Nanobody substitutions against a Nostocaceae DUF6888 domain-containing protein

The starting design was a 116-residue nanobody (VHH) modelled against a DUF6888 domain-containing protein from Nostocaceae, possibly a single domain of it.

Starting nanobody: QLQLVESGGGLVQAGGSMRLSCAASGSTISAYMGWHRQAPGKQRELVAAIVGDKIIYDDSVKGRFTISRDNTKNTVYLQMNSLKVEDTAVYYCARKVRLLDSETYWGQGTQVTVSS

Target: MMYFIPVHTALVFMYPHPNIPTQEQALKFFLVCVDLSNLLLTIELVRLDARTNQIYILASKDIEILIYPNGYVRIL

Predicted starting complex, target first:
Amino acid sequence: MMYFIPVHTALVFMYPHPNIPTQEQALKFFLVCVDLSNLLLTIELVRLDARTNQIYILASKDIEILIYPNGYVRIL
Amino acid sequence: QLQLVESGGGLVQAGGSMRLSCAASGSTISAYMGWHRQAPGKQRELVAAIVGDKIIYDDSVKGRFTISRDNTKNTVYLQMNSLKVEDTAVYYCARKVRLLDSETYWGQGTQVTVSS
Repeated sequence: MMYFIPVHTALVFMYPHPNIPTQEQALKFFLVCVDLSNLLLTIELVRLDARTNQIYILASKDIEILIYPNGYVRIL
Repeated sequence: QLQLVESGGGLVQAGGSMRLSCAASGSTISAYMGWHRQAPGKQRELVAAIVGDKIIYDDSVKGRFTISRDNTKNTVYLQMNSLKVEDTAVYYCARKVRLLDSETYWGQGTQVTVSS
């Protein structure tokens, strides 16, 4: 019987401590970037925090946005 | 459907003041309310915005323009002081109820002309 591993699952097994965005985070990150761009807000910094697996976005010098692993978006 | 009503534009001499208003229909508090402007032959640019609790200004208007809002009237204001000829543009109000999963609503624009 052939063993099947989806690409996303295989990446998790091949890297014991990978920090990659969840599917929910990746979608929300794209949508947030589209919103910021449509409003002409400048994206200045994007990070994935290795400890919390949260996406951090600094926009227009003062706007701080967190995207949690479950896709929840919070403006600080 | 949400509608935005802009008012307050017109002609003003350099050094003067003008106040723009943008009223949104409905009662929902917006995650984004802001002002953009477009001068002839130029790209639209951000002027000032309220994003959640944060207020941002373009560097060219800091200290001269003040954005504020009245949530009971669902209205955003732009107080423009010490106006310069380069502030001449069509000013557009923009509103978004939520940063995600909602449309950006744009006003029709109001002309601001600053004469020397």

Numbering runs sequentially along each chain, without an antibody scheme. The binder's CDR3 lay along a helical stretch of the target, where K96 formed a salt bridge with target D35. Binder L100 hydrogen-bonded to D35 through its backbone and rested against target K28, L31, V32 and V73, while binder L99 met target I75.

In CDR2, V51 and I56 leaned on target strand residue I63, and binder K54 hydrogen-bonded to the target backbone at D62 and L76. Y32 in CDR1 and framework residues H36 and R44 together covered target L39 and L40. Target K61 paired with binder D59 but also lay near the like-charged binder K62.

All structures and binding changes here were computed, and none was measured.

Round 1. T28S, in CDR1, left predicted affinity about the same. Neither threonine nor serine held a lasting contact with the target, so the deleted methyl group probably mattered little. The backbone hydrogen bond from binder L100 to target D35 disappeared without evident cost. The starting design remained the parent sequence.

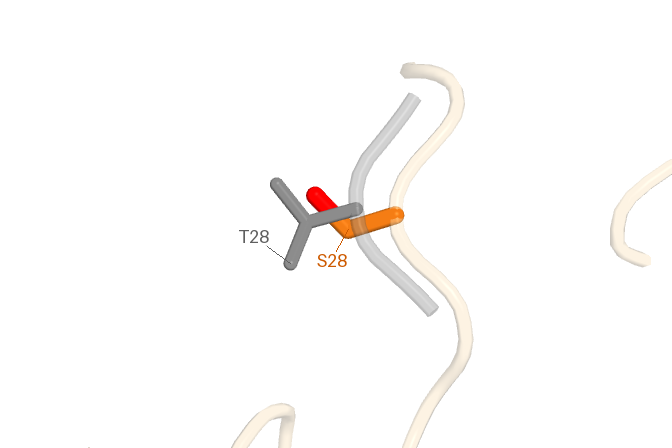
T28S, with the old side chain in gray and the new in orange; target residues, otherwise blue, are too distant to appear. In every panel, a dashed line is a polar contact in that particular model; some don't hold up in repeat predictions, and the text doesn't count them.

Round 2. With D101L in CDR3, the design ranked level with the parent sequence and was not kept. Leucine reached target L31, whereas aspartate had had no regular partner. Binder L46 and K96 gained contact with target L41 and L39, respectively, while binder H36 left target L40. The added hydrophobic contact brought no net benefit.

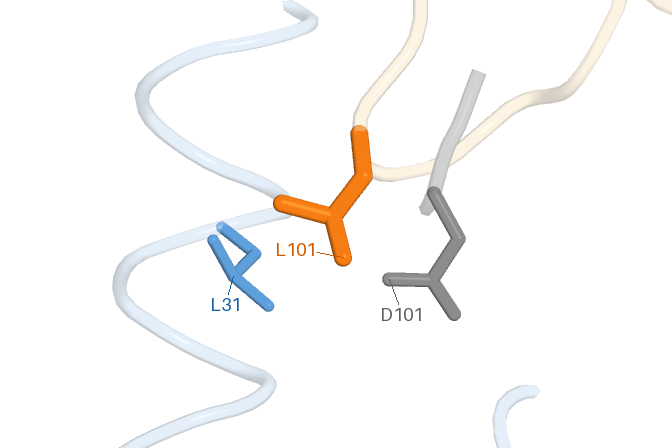
D101L shown with target L31.

Round 3. Y32H, in CDR1, made predicted binding far weaker and was dropped. Tyrosine had rested against target L39, and with histidine the binder could not be placed reliably. The smaller, more polar ring may have covered this hydrophobic patch poorly, although there was no dependable structure to confirm it.

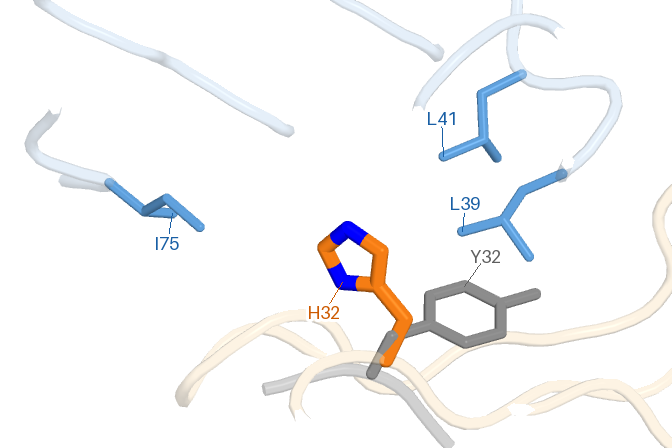
Y32H with target L39, L41 and I75.

Round 4. V51I, in CDR2, increased predicted affinity. Isoleucine kept valine's contact with target I63 and also reached I75, so its extra carbon plausibly filled space between these hydrophobic strand residues. Elsewhere, binder L46 met target L41, binder K96 met target L39, and binder K62 formed a salt bridge with target D62. Binder H36 and D59 lost target L40 and K61, respectively. I51 entered the parent sequence.

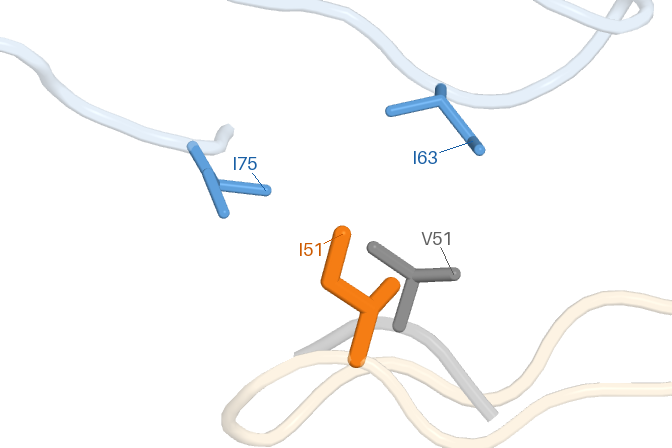
V51I alongside target I63 and I75.

Round 5. The CDR3 substitution E103P ranked worse and was not retained. Neither residue engaged the target steadily, but the neighbouring binder T104 lost its contact with target N38. Proline restricts the backbone and may have shifted this part of the loop away from the helix.

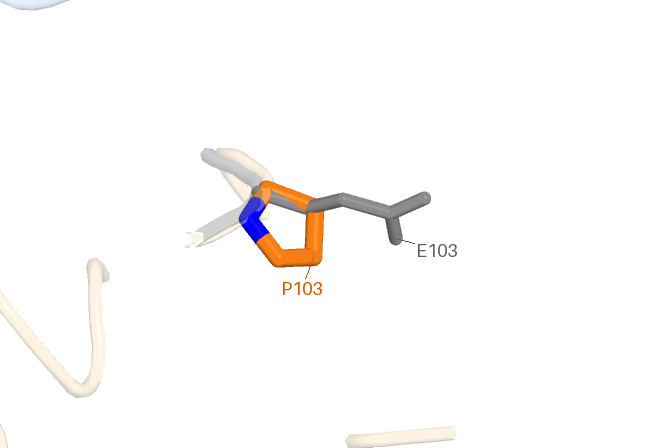
E103P, with no target residue near enough to draw.

Round 6. Predicted binding was essentially unchanged by T104Q in CDR3. Like threonine, glutamine lay against target N38 and L39, and it added a hydrogen bond to N38, while binder K96 lost contact with L39. The new bond may only have repaid the cost of taking polar groups out of water. T104 stayed.

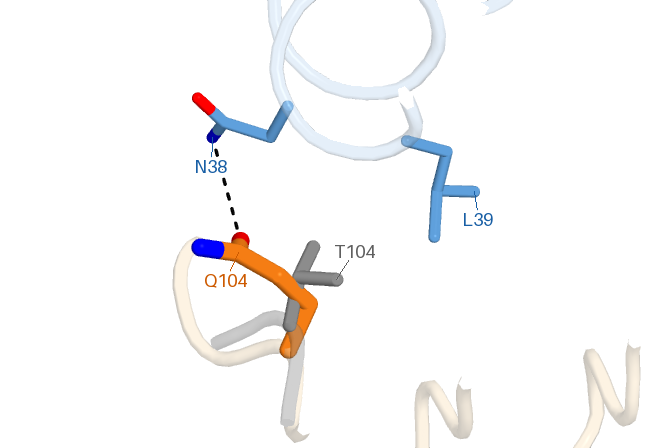
T104Q next to target N38 and L39.

Round 7. L100G, in CDR3, produced a large increase in predicted affinity. Leucine's contacts with target L31, V32 and V73 vanished, but glycine kept the backbone hydrogen bond to target D35 and added one to K28. Binder Y32 gained target L41, and binder H36 gained L39 and L40, while the contacts acquired by binder L46, K62 and K96 in round 4 lapsed. Lacking a side chain, glycine probably let the loop backbone settle closer to the helix. G100 was carried forward with I51.

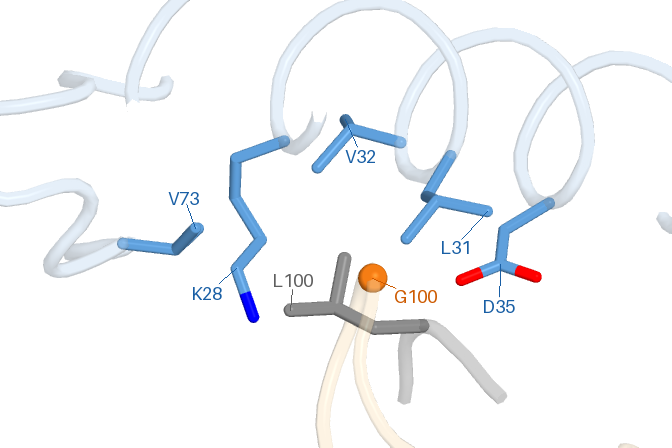
L100G among target K28, L31, V32, D35 and V73.

Round 8. Y32W in CDR1, I51Q in CDR2, and G100Y and S102G in CDR3 together ranked far worse and were discarded. No reliable binding arrangement emerged. In the parent sequence, Y32 and I51 had covered hydrophobic target residues, G100 had bonded to the helix, and S102 had had no steady partner. Bulk at 32 or 100, or polarity at 51, could each have been responsible.

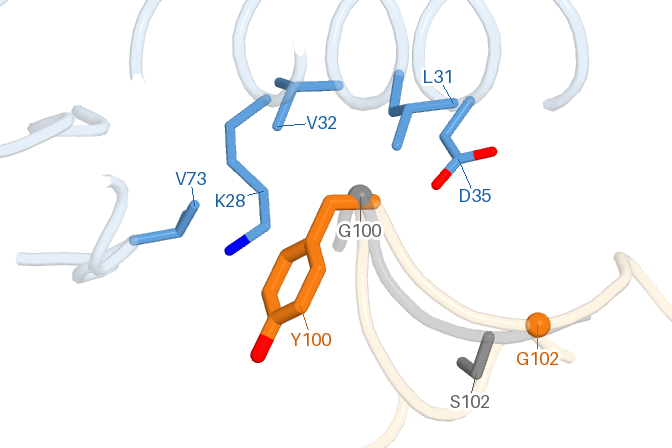
G100Y and S102G with target K28, L31, V32, D35 and V73.

Round 9. G52N, in CDR2, made no appreciable difference to predicted affinity. Glycine had only grazed target I75, whereas asparagine lay against it and hydrogen-bonded to its backbone. Binder D101 also formed a salt bridge with target K28. The contacts did not explain why these gains brought no benefit, and G52 was retained.

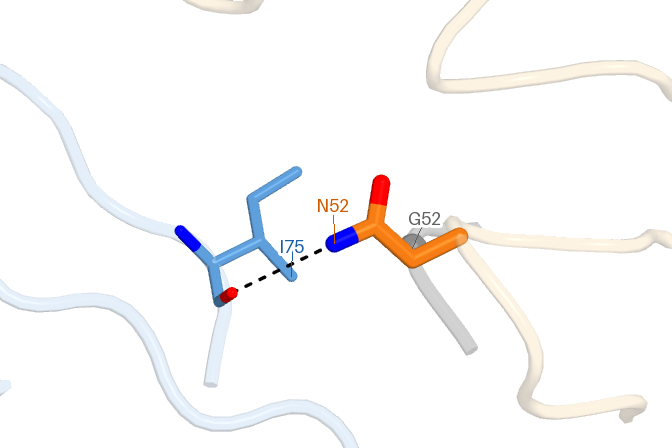
G52N beside target I75.

Round 10. E103P, now made in the parent sequence carrying G100, ranked about the same and was not adopted. Position 103 again had no steady partner, and binder K54 gained a salt bridge with target E64. Binder T104 was by then only loosely engaged, so proline perhaps had less to disturb than in round 5.

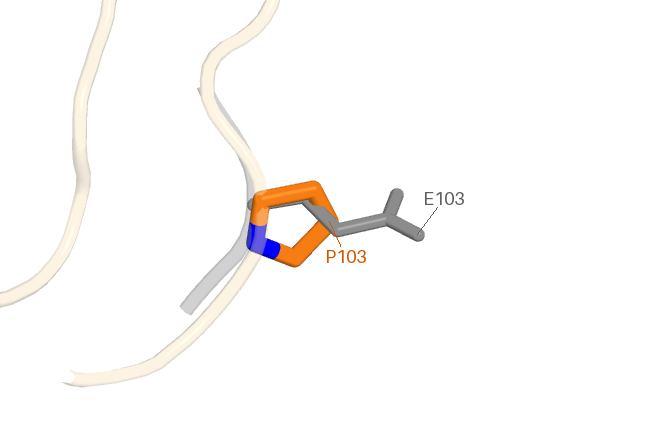
E103P in close-up, without any target residue in drawing range.

Round 11. After R98H in CDR3, predicted binding was neither stronger nor weaker. Both side chains only brushed target D35, suggesting that arginine had not been an important charge partner for it. A salt bridge appeared between binder D101 and target K28, again with no overall gain. R98 stayed.

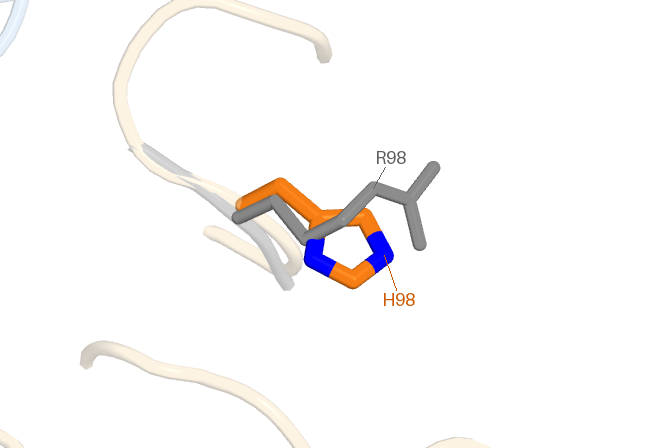
R98H, with no target residue close enough to be shown.

Round 12. G100I, in CDR3, sharply decreased predicted affinity and was rejected. Isoleucine contacted target V32 and V73, but the backbone hydrogen bonds to K28 and D35 were gone, and binder Y32 lost target L41. Gains elsewhere, including a salt bridge from binder D59 to target K61, did not compensate. As with leucine, the side chain seemed to prevent the backbone from seating well on the helix.

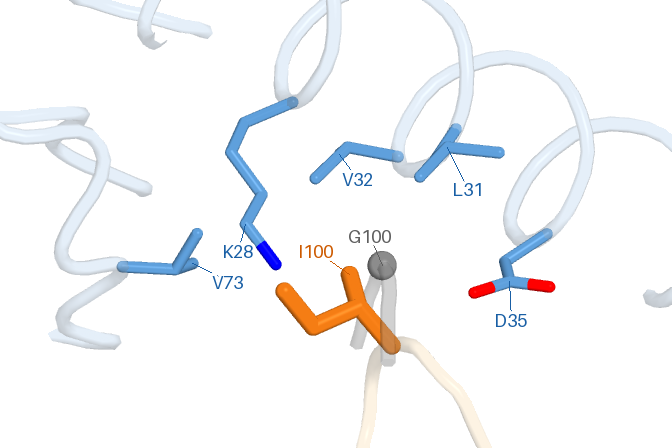
G100I with target K28, L31, V32, D35 and V73.

Round 13. A31G in CDR1, G52R and I56Y in CDR2, and G100F in CDR3 gave much weaker predicted binding, and none was kept. Phenylalanine spread across target V32, D35, L36, I65, V73 and I75, yet lacked glycine's backbone hydrogen bonds. Binder R52 met target I75, binder Y56 met target S60, and position 31 lost its faint contact with I75. The change at 100 echoed round 12 and was a plausible cause, but it was not tested alone.

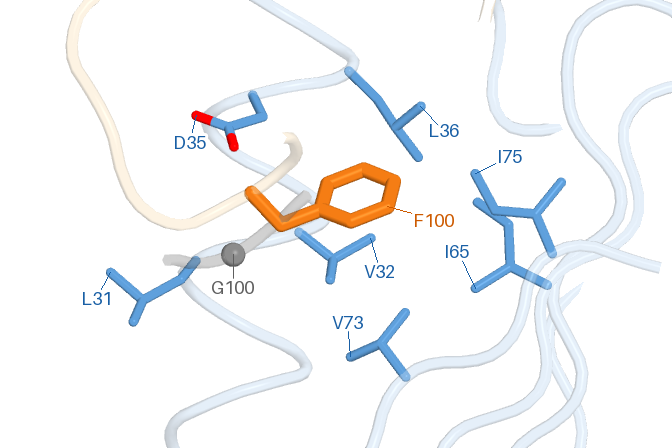
G100F among target L31, V32, D35, L36, I65, V73 and I75.

Round 14. I29F in CDR1, combined with D101E, S102G and T104I in CDR3, strengthened predicted binding. Threonine had only skimmed target D35 and L39, whereas isoleucine sat against N38 and L39. Binder positions 29 and 102 still had no steady partner, and 101 stayed marginally in touch with target K28 and D35. Better hydrophobic cover of L39 was one possible explanation, although no substitution was isolated. All four joined the parent sequence.

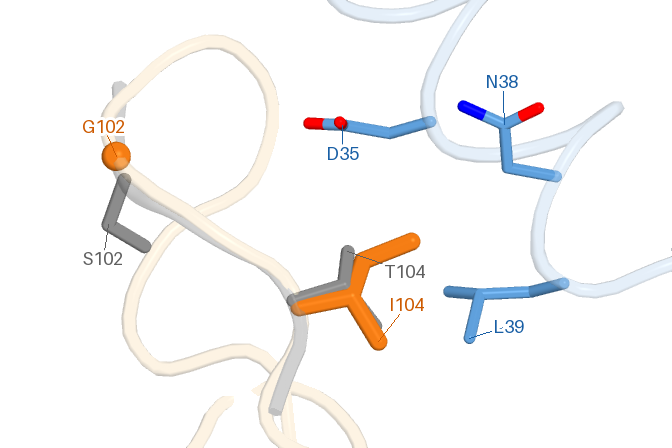
T104I and S102G with target D35, N38 and L39.

Round 15. E101H, in CDR3, ranked on a par with the parent sequence, which kept E101. Glutamate had lightly touched target K28 and D35, and histidine grazed only D35. As in round 2, a negative charge at this position appeared dispensable.

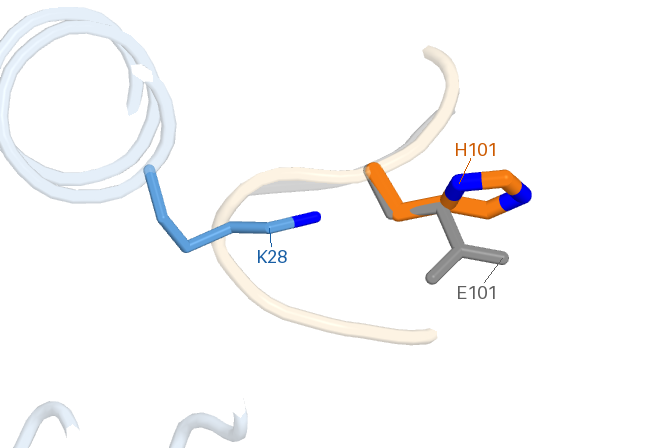
E101H shown with target K28.

Round 16. Predicted affinity held steady with G52Q in CDR2. Glutamine made fuller contact with target I75 than glycine had, much like asparagine in round 9. The site apparently had room for an amide side chain without rewarding it, and glycine remained.

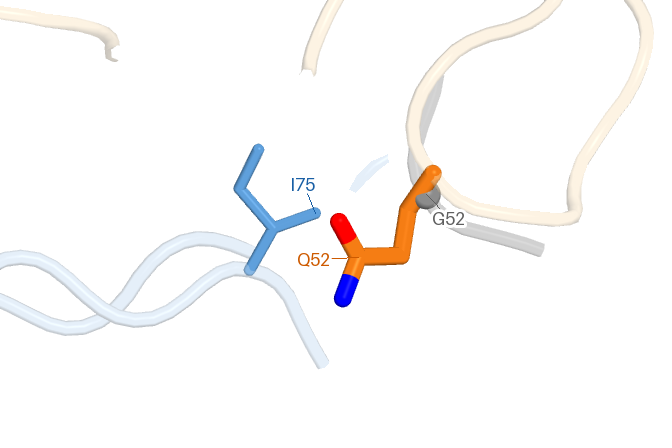
G52Q next to target I75.

Round 17. I56Q, in CDR2, left the ranking about where it was. Glutamine preserved the contact with target I63, reached S60, and hydrogen-bonded to D62 and the S60 backbone. However, binder I51 lost target I75 and binder K54 lost I63, so polar gains may have been offset by poorer packing. The parent sequence kept I56.

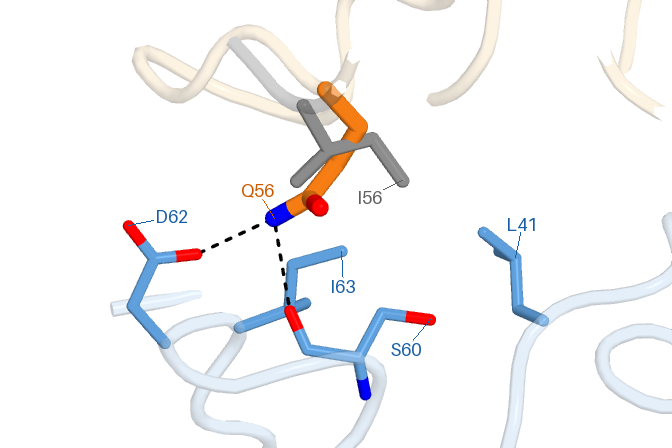
I56Q with target L41, S60, D62 and I63.

Round 18. K96N, in CDR3, decreased predicted affinity. Lysine had formed a salt bridge with target D35, while the shorter, neutral asparagine lay against L39 instead. The backbones of binder E101 and G102 gained hydrogen bonds to D35, and binder K54 paired with target E64, but these apparently could not replace the lost charge pair. K96 was retained.

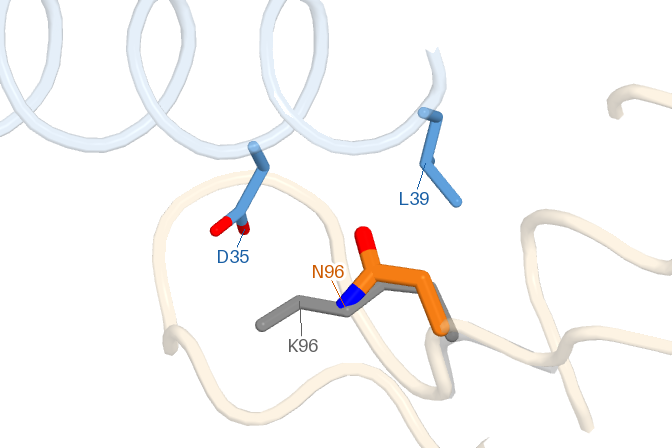
K96N beside target D35 and L39.

Round 19. Y32I in CDR1, together with K96H, G100E and I104S in CDR3, ranked far worse and was set aside. The complex could not be modelled with confidence. The substitutions replaced the aromatic ring on target L39 and L41, the lysine paired with D35, the glycine bonded to the helix, and the isoleucine on N38 and L39. Glutamate near target D35 might also have been repelled, but the individual effects could not be separated.

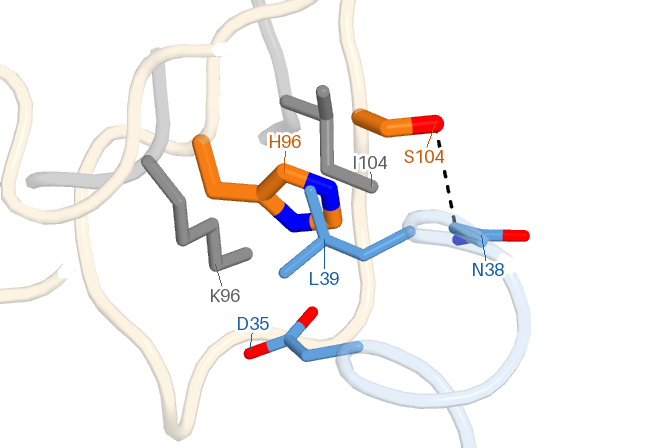
K96H and I104S with target D35, N38 and L39.

The best design overall came from round 14 and carried I29F, V51I, L100G, D101E, S102G and T104I. It ranked far better than the starting design, and its interface was predicted with confidence.

Final nanobody: QLQLVESGGGLVQAGGSMRLSCAASGSTFSAYMGWHRQAPGKQRELVAAIIGDKIIYDDSVKGRFTISRDNTKNTVYLQMNSLKVEDTAVYYCARKVRLGEGEIYWGQGTQVTVSS

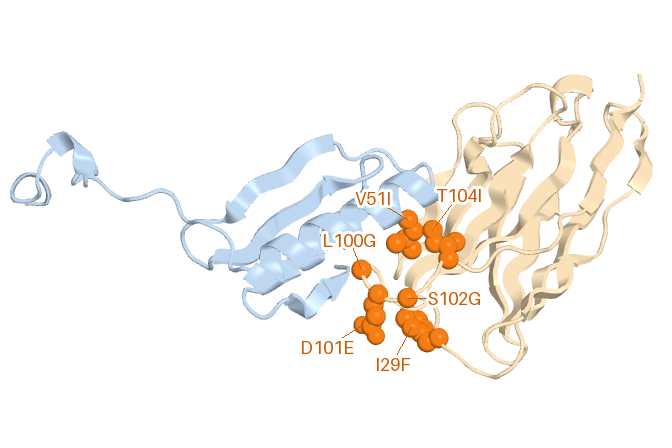
The whole final complex, with the target in pale blue, the binder in pale orange and side chains that differ from the start as orange spheres.

Along the target helix, the predictions favored a binder with glycine at 100, whose backbone bonded to target K28 and D35, and lysine at 96 to pair with D35. Around target L39, L40 and L41, they favored tyrosine at binder position 32, accompanied by framework H36 and R44. Isoleucine at 104 covered target N38 and L39, though its support came only from a combined substitution. On the target strands, they favored hydrophobic cover, with isoleucine at 51 spanning target I63 and I75. Binder L99, against target I65 and I75, and binder K54, bonded to the target D62 backbone, also belonged to this surface but were never varied.

The predictions argued against bulky side chains at binder position 100, even ones offering broad hydrophobic contact, and against replacing Y32 or removing the charge at 96. Proline at 103 was neutral at best. Extra hydrogen bonds from 52, 56 or 104 brought no predicted gain, and the single substitutions tried at 28, 98 and 101 made little difference.